The target is thioredoxin-1 from Nostocales, a member of a family of small redox proteins that reduce disulfide bonds in other proteins. The sequence used here may be just one domain of it.

Target sequence: MLSVNERTFTQEVLESSVPVLVNFEAPWCGLCRIIHPLLLQFQAECGDELKLVGVNADQNFKLSNTYRLKSLPTLLLIEKGIVKQRLEGFPGKDDLRQALEAIKFTYTSHEKIDIAGVRGQGAGGKNYSNHN

The site combines loop residues (Trp28, Cys29, Ala57, Asp58 and Arg68 through Leu72) with helical ones (Gly30, Phe61, Lys62 and Ser64 through Thr66). The binder is a 69-residue minibinder that faces it with helix 1, the following loop and helix 3.

Starting binder sequence: DEDFEGLLRNFRIFMRQRSGYKDIGRKYYRAIEALARKYERTGDEKYLEKAKALRAQLVKEVVRLAEAQ

Predicted structure:
Amino acid sequence: MLSVNERTFTQEVLESSVPVLVNFEAPWCGLCRIIHPLLLQFQAECGDELKLVGVNADQNFKLSNTYRLKSLPTLLLIEKGIVKQRLEGFPGKDDLRQALEAIKFTYTSHEKIDIAGVRGQGAGGKNYSNHN
Amino acid sequence: DEDFEGLLRNFRIFMRQRSGYKDIGRKYYRAIEALARKYERTGDEKYLEKAKALRAQLVKEVVRLAEAQ
Repeated sequence: MLSVNERTFTQEVLESSVPVLVNFEAPWCGLCRIIHPLLLQFQAECGDELKLVGVNADQNFKLSNTYRLKSLPTLLLIEKGIVKQRLEGFPGKDDLRQALEAIKFTYTSHEKIDIAGVRGQGAGGKNYSNHN
Repeated sequence: DEDFEGLLRNFRIFMRQRSGYKDIGRKYYRAIEALARKYERTGDEKYLEKAKALRAQLVKEVVRLAEAQ
């Protein structure tokens, strides 16, 4: 997972040619550690169609203020410099997993090949906080 | 002053989410707040640097305790 700071955020996130999932985290955050393997798996599944970056909120105070962080982890899906989704306050990794699957379906051409020849459930609904 | 705003924001998140470390967190928070007041009265950057050092010390301690299982 690429580490991004206040000096590289514009180039790596705001000016990215693909959607970027930004994971705000901190060393003291237990849930941040628990979800890290899930995020790495998600990154591998998305390939070059979606970028995953990490930001240490404790070393990037201006970014923490800009995005009004209220809890960690907070994940922002940013496309063309605009926050499209905000994932925060989830109790565990299973809630995050469902949201990540919806993002993958929406923003990548990753195939869900079903042996039965019928499209699987990859066309499931998008689950975001319904506001922003 | 912006550095203090961000430091305090993230500190409040820490205290809310790490209730097992709340007592040590409050001690550091009060010390950092006192340094912020001294900085506001004097403009002396040593108080900001000391506040950053205290925060770094707390983060290091919490990470060490969490890694002990």

All structures and binding changes here are computational predictions rather than experimental observations. Mutations are always in the binder, and each variant is compared with the parent sequence, meaning the best design up to that point.

The first variant changes glycine 6 to glutamine, asparagine 10 to valine and valine 63 to tyrosine. In helix 1, Gly6 only grazes the target's Phe61 and Asn65, while Asn10 rests on its Ala57 and Phe61 and hydrogen bonds to Ser64 and the Ala57 backbone. Val63, in helix 3, touches the target's Pro27. Predicted binding is reduced, and no reliable bound structure emerges. Valine cannot make asparagine's side-chain hydrogen bonds, and the other two mutations add bulk, but any of them could be responsible.

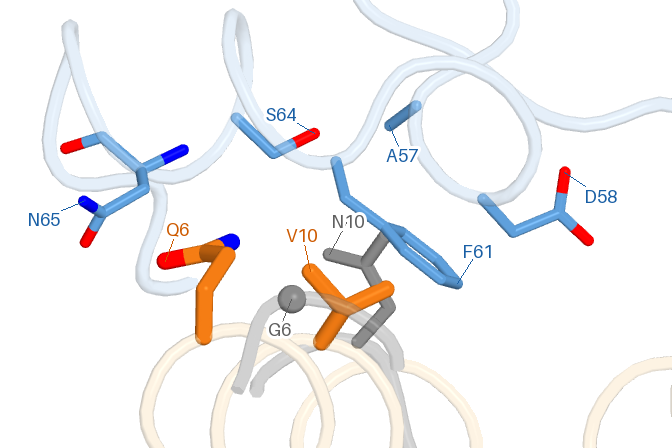
Asparagine 10 to valine and glycine 6 to glutamine near the target's Ala57, Phe61, Ser64 and Asn65, with old side chains in gray, new ones in orange and target residues in blue. Only one of the repeated predictions is pictured each time, with dashes for its possible hydrogen bonds; some don't hold up in repeat predictions, and the text doesn't count them.

Next come arginine 9 to histidine and alanine 66 to proline. Arg9, in helix 1, lies against the target's Ser64 and similarly charged Arg68, and hydrogen bonds to Asn65 and the Leu69 backbone. Ala66, in helix 3, has no lasting contact. The pair is predicted to diminish binding, and the binder's placement becomes uncertain. Histidine may lack the reach, or proline may disturb the helix.

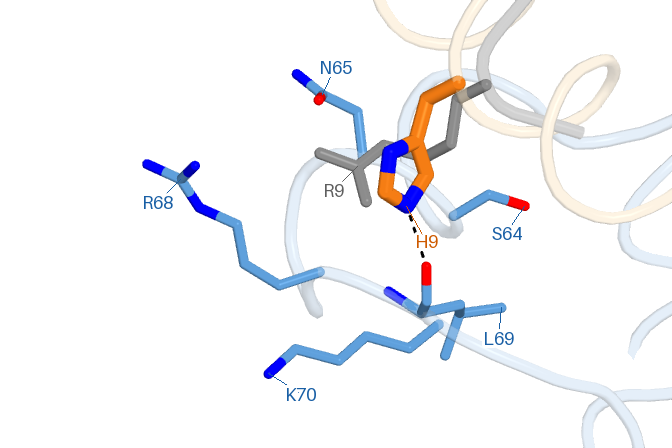
Arginine 9 to histidine beside the target's Ser64, Asn65, Arg68 and Leu69.

Another variant pairs glutamate 2 to tryptophan with arginine 55 to glutamate. Glu2, at the start of helix 1, touches the target's Lys62. Arg55, in helix 3, lies on the target's Phe61 and grips Asp58 through a salt bridge and a backbone hydrogen bond. Predicted binding is reduced, again without a trustworthy complex. Putting a negative charge beside Asp58 is a plausible cause, though the tryptophan may contribute.

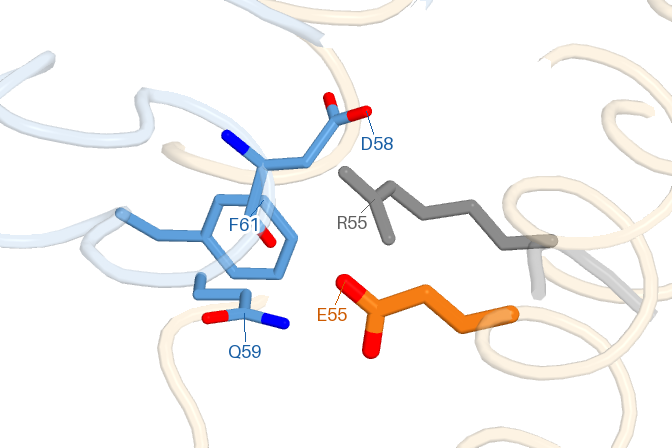
Arginine 55 to glutamate beside the target's Asp58, Gln59 and Phe61.

Asparagine 10 to methionine, made alone, replaces the residue that touches the target's Ala57 and Phe61 and hydrogen bonds to Ala57 and Ser64. Predicted binding is improved, and this becomes the parent sequence. Met10 gives up the hydrogen bonds but fits against Ala57, Phe61, Ser64 and Leu72. Elsewhere, the binder's Lys52 gains contact with Phe61, while its Ile13 leaves the target's Trp28. A longer, flexible side chain probably fills this largely nonpolar hollow better.

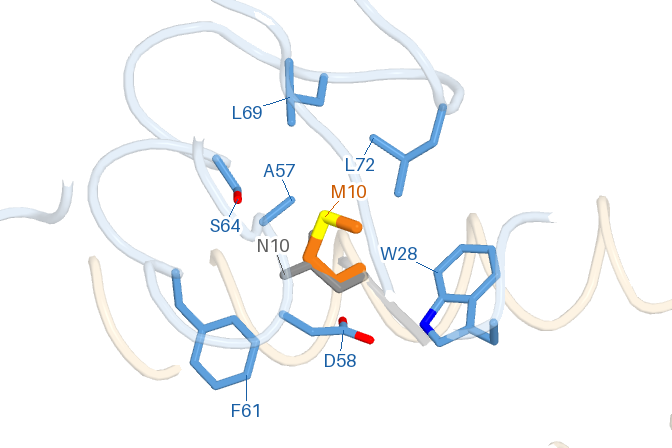
Asparagine 10 to methionine among the target's Trp28, Ala57, Phe61, Ser64 and Leu72.

The next mutations are glutamine 17 to glutamate and arginine 55 to tyrosine. Gln17, in helix 1, touches the target's Trp28 and Ser71 and hydrogen bonds to the Leu72 backbone. Arg55 still holds the target's Asp58 and Phe61. Together they are predicted to boost binding greatly, and both are carried forward. Tyr55 lies against Asp58 and Phe61 and hydrogen bonds to Asp58, while Glu17 has no persistent contact. The binder's Met10 now reaches Trp28, and its Arg9 loses the bond to Asn65. An aromatic ring against Phe61 is an appealing explanation, although the two mutations are not tested separately.

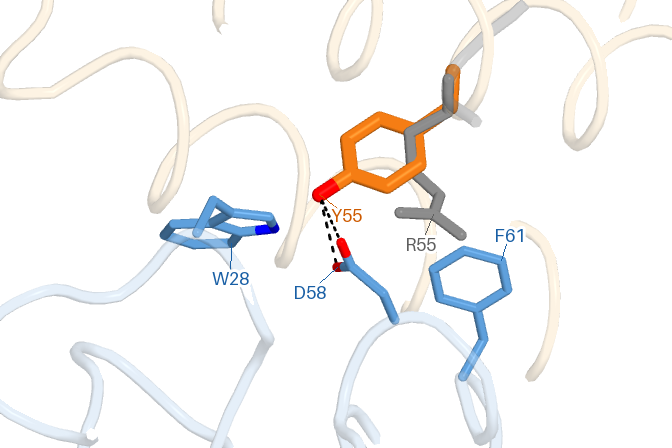
Arginine 55 to tyrosine near the target's Trp28, Asp58 and Phe61.

Lysine 50 to glutamate reverses the charge of a helix 3 residue with no regular target contact. Predicted binding is essentially unchanged, so the parent sequence stays. Glu50 also remains clear of the target, which is presumably why its charge matters little.

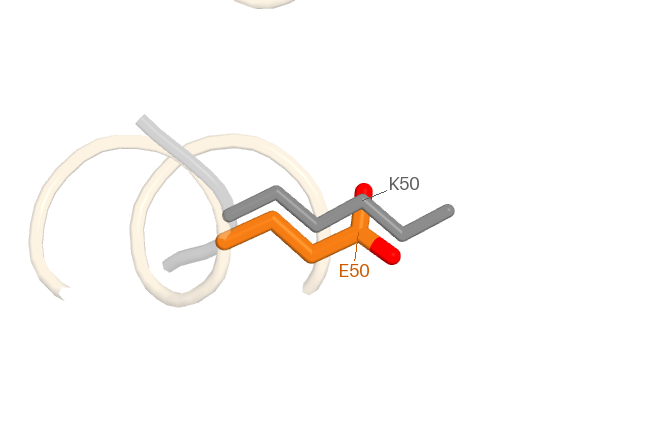
Lysine 50 to glutamate, with no target residue near enough to be drawn.

Methionine 10 to glutamine swaps a side chain nestled among the target's Trp28, Ala57, Phe61, Ser64 and Leu72. This leaves predicted binding about the same, and methionine is retained. Gln10 loses Trp28 and Leu72 but keeps the other contacts and hydrogen bonds to Asp58 and Ser64, while the binder's Glu17 picks up Trp28. Polar bonds may be compensating for lost packing. Since glutamine and methionine are similar in length, reach and flexibility seem to matter more here than hydrophobicity alone.

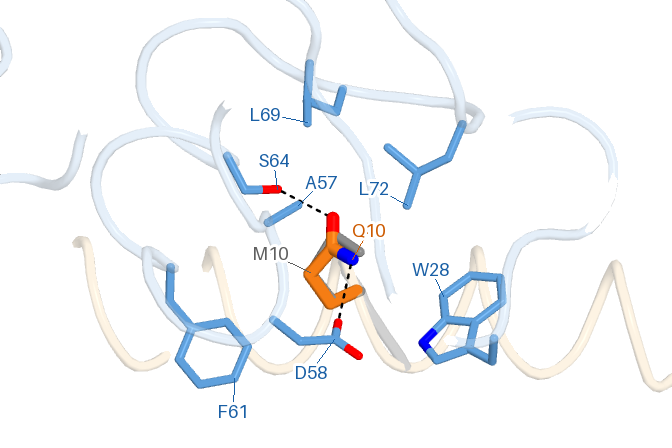
Methionine 10 to glutamine among the target's Trp28, Ala57, Asp58, Phe61, Ser64 and Leu72.

One variant combines glutamate 2 to threonine, glycine 6 to asparagine and tyrosine 55 to glutamate. Glu2 touches the target's Lys62, Gly6 skims Phe61 and Asn65, and Tyr55 engages Asp58 and Phe61. Predicted binding is sharply reduced, with no dependable binding geometry. Losing the ring and placing an acid beside Asp58 is the natural suspect, but the helix 1 mutations cannot be excluded.

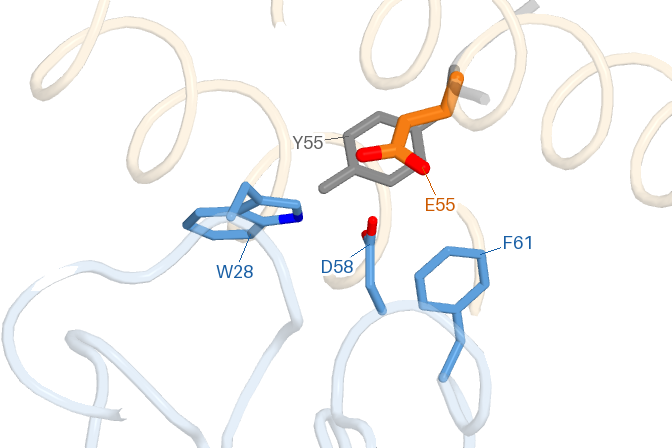
Tyrosine 55 to glutamate near the target's Trp28, Asp58 and Phe61.

Glutamate 2 to asparagine and tyrosine 55 to proline again alter the contact with the target's Lys62 and the ring lying on Asp58 and Phe61. The combination is predicted to diminish binding severely, and the complex cannot be modelled with confidence. Proline both removes the ring and interrupts helical hydrogen bonding, so it is the likelier cause, though it is not isolated.

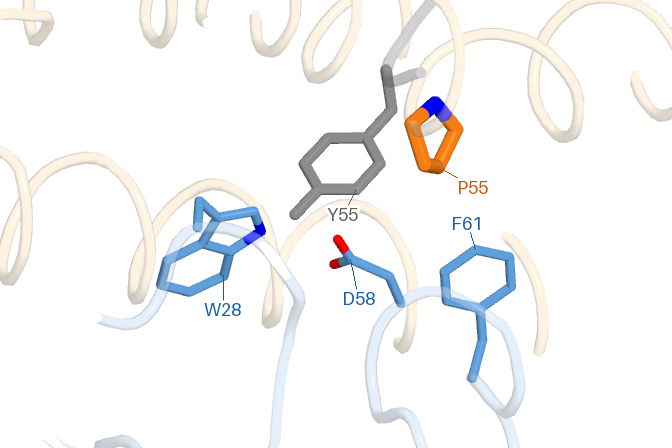
Tyrosine 55 to proline near the target's Trp28, Asp58 and Phe61.

In helix 1, glutamate 2 to aspartate is combined with arginine 9 to proline. Glu2 meets the target's Lys62, while Arg9 runs along Arg68 and Leu69 and hydrogen bonds to the Leu69 backbone. Predicted binding is reduced. Asp2 keeps the Lys62 contact, but Pro9 only brushes Leu69. The binder's Met10 loses Leu72, although its Glu5 gains Asn65 and its Ile13 and Glu17 gain Trp28. The loss of arginine's contacts, helix strain from proline, or both probably outweigh those gains.

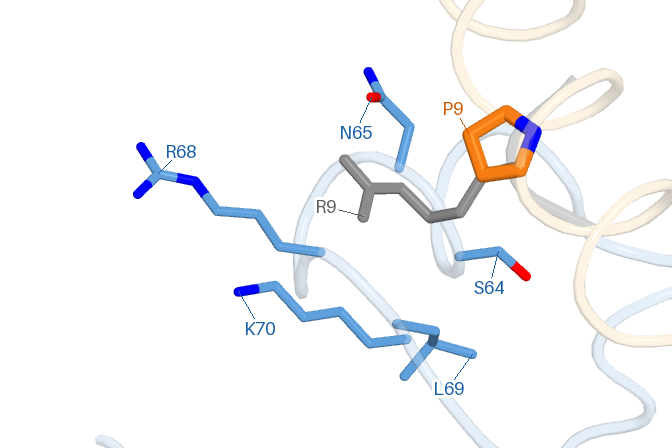
Arginine 9 to proline beside the target's Asn65, Arg68, Leu69 and Lys70.

Glutamate 2 to aspartate then appears with glutamate 5 to lysine. Glu2 touches the target's Lys62, and Glu5 scarcely reaches Asn65. Predicted binding is about unchanged, and neither mutation is kept. Asp2 makes only glancing contact with Phe61, Lys62 and Asn65, while Lys5 settles against Asn65. This end of helix 1 appears tolerant, which points toward proline as the problem in the previous variant.

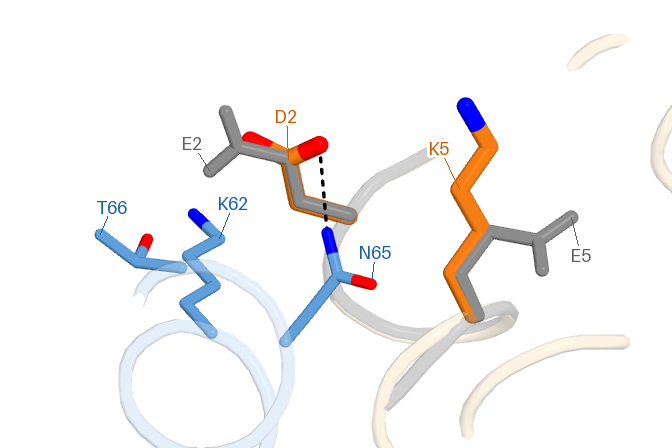
Glutamate 2 to aspartate and glutamate 5 to lysine near the target's Lys62, Asn65 and Thr66.

The following variant makes aspartate 3 to glutamate, arginine 16 to lysine and arginine 18 to tyrosine. In helix 1, Asp3 touches the target's Lys62 and sits near its like-charged Glu6, and Arg16 hydrogen bonds to the Lys70 backbone. Arg18, in the loop, bonds to the backbone of the target's Trp28. The set is predicted to boost binding and becomes the parent sequence. Glu3 reaches Phe61 as well as Lys62, with no close approach to Glu6, while Lys16 makes no steady contact. Tyr18 keeps the backbone bond and also lies against Trp28, as the binder's Glu17 now does. Better coverage of the two aromatic residues and less charge repulsion could both help, but the credit cannot be divided.

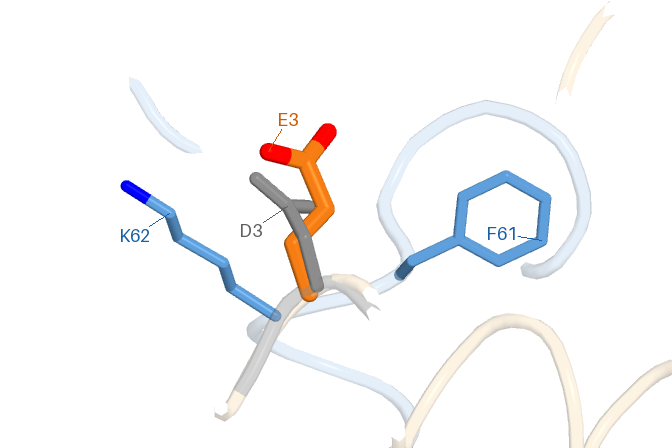
Aspartate 3 to glutamate beside the target's Phe61 and Lys62.

Glutamate 2 to glutamine neutralizes a residue that now only skirts the target's Phe61, Lys62, Asn65 and Thr66. There is no appreciable change in predicted binding, and glutamate stays. Gln2 forms a hydrogen bond to Thr66, but a bond at the exposed rim competes with water and probably adds little.

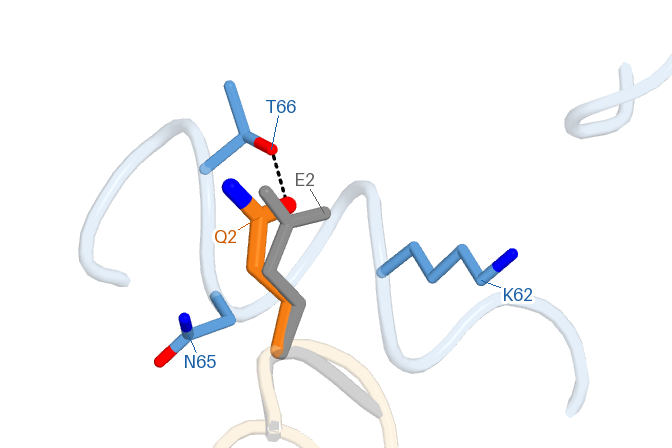
Glutamate 2 to glutamine near the target's Lys62, Asn65 and Thr66.

Methionine 10 to tryptophan is paired with isoleucine 13 to tyrosine. Met10 occupies the hollow between the target's Trp28, Phe61 and Leu72, and Ile13, a helical turn away, rests on Leu69, Lys70 and Ser71. Predicted binding is greatly reduced. Trp10 touches Trp28, Ala57, Asp58, Phe61, Leu69 and Leu72 and hydrogen bonds to Asp58. Tyr13 touches Trp28 and Lys70 through Leu72, bonding to the Leu72 backbone. However, the binder's Glu3 loses Phe61, and its Arg9 stops packing on Arg68 and Leu69, though it regains the Asn65 bond. One or both rings may be too bulky for helix 1 to seat as before, despite their own extensive contacts.

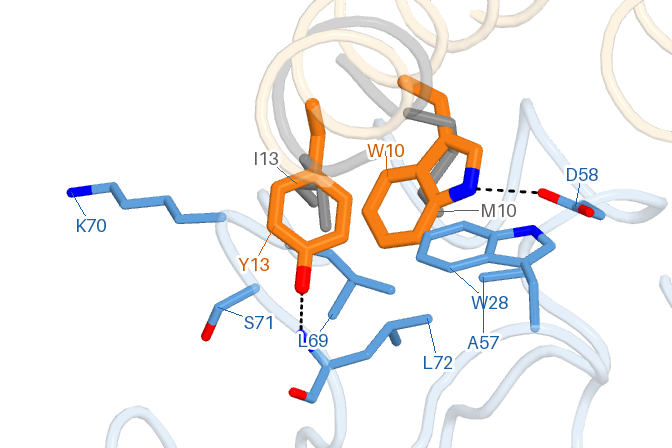
Methionine 10 to tryptophan and isoleucine 13 to tyrosine near the target's Trp28, Ala57, Asp58 and Leu69 through Leu72.

Tyrosine 55 to tryptophan enlarges the ring that lies on the target's Asp58 and Phe61 and hydrogen bonds to Asp58. This single mutation is predicted to diminish binding strongly. Trp55 keeps both packing contacts and adds Trp28, which the binder's Ile13 also gains, but the hydrogen bond disappears. The contacts alone do not explain so large a loss, though the bigger ring may fit poorly.

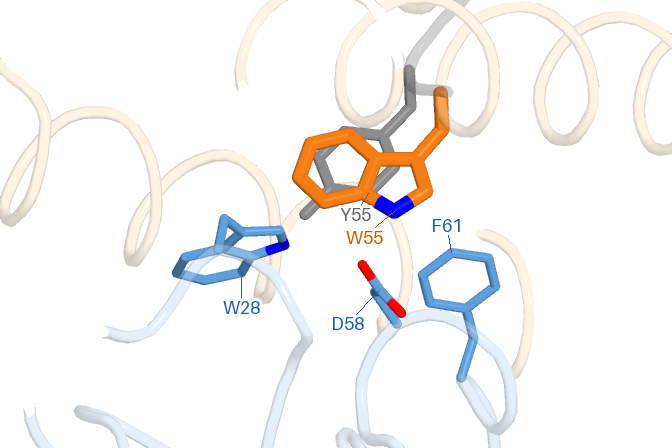
Tyrosine 55 to tryptophan near the target's Trp28, Asp58 and Phe61.

Tyrosine 55 to phenylalanine removes just the hydroxyl that bonds to the target's Asp58, leaving the ring that meets Asp58 and Phe61. Predicted binding is virtually unchanged, and tyrosine is retained. Phe55 packs against the same residues, and the binder's Ile13 gains Trp28. The hydrogen bond therefore looks dispensable, suggesting that tryptophan's difficulty is its size or shape.

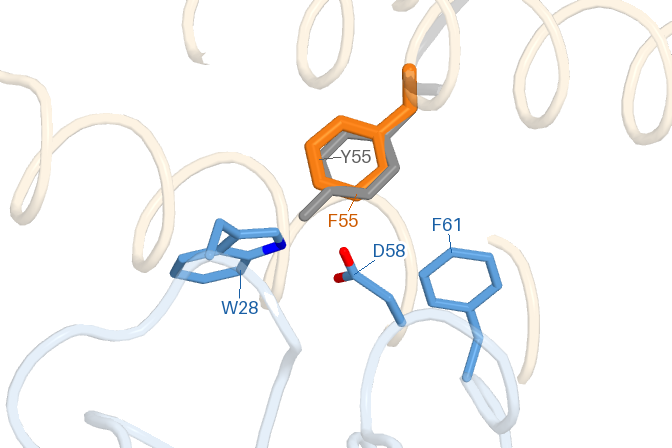
Tyrosine 55 to phenylalanine near the target's Trp28, Asp58 and Phe61.

The best design overall carries aspartate 3 to glutamate, asparagine 10 to methionine, arginine 16 to lysine, glutamine 17 to glutamate, arginine 18 to tyrosine and arginine 55 to tyrosine. Its predicted binding is greatly improved over the start, and its interface is modelled with confidence.

Final binder sequence: DEEFEGLLRMFRIFMKEYSGYKDIGRKYYRAIEALARKYERTGDEKYLEKAKALYAQLVKEVVRLAEAQ

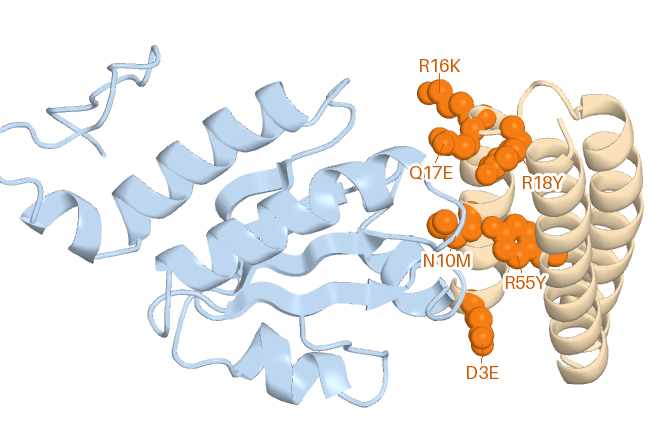
The whole final complex, with the target in pale blue, the binder in pale orange and the side chains that differ from the start as orange spheres.

The predictions favor a binder that covers the target's Trp28 and Phe61 with side chains of the right size. Binder position 10 sits between them and suits a long, flexible residue such as methionine or glutamine. Position 55 suits tyrosine or phenylalanine against Asp58 and Phe61. Around these, the binder's Glu3, Leu7 and Lys52 meet Phe61, and its Phe14, Glu17, Tyr18 and Val59 meet Trp28. Its Arg9 and Ile13 hold the target loop from Arg68 to Ser71, with the arginine bonding to the backbone despite the nearby positive charge. Most of these supporting residues are not tested individually. Binder positions 2, 5 and 50 appear to tolerate some polar substitutions with little effect.

The clearest thing to avoid is tryptophan at position 55. The predictions also disfavor an acid there, prolines in the contacting helices, and large rings at positions 10 and 13 together, though that evidence comes from combined mutations. On this surface, a comfortable fit appears to count for more than an extra contact or hydrogen bond.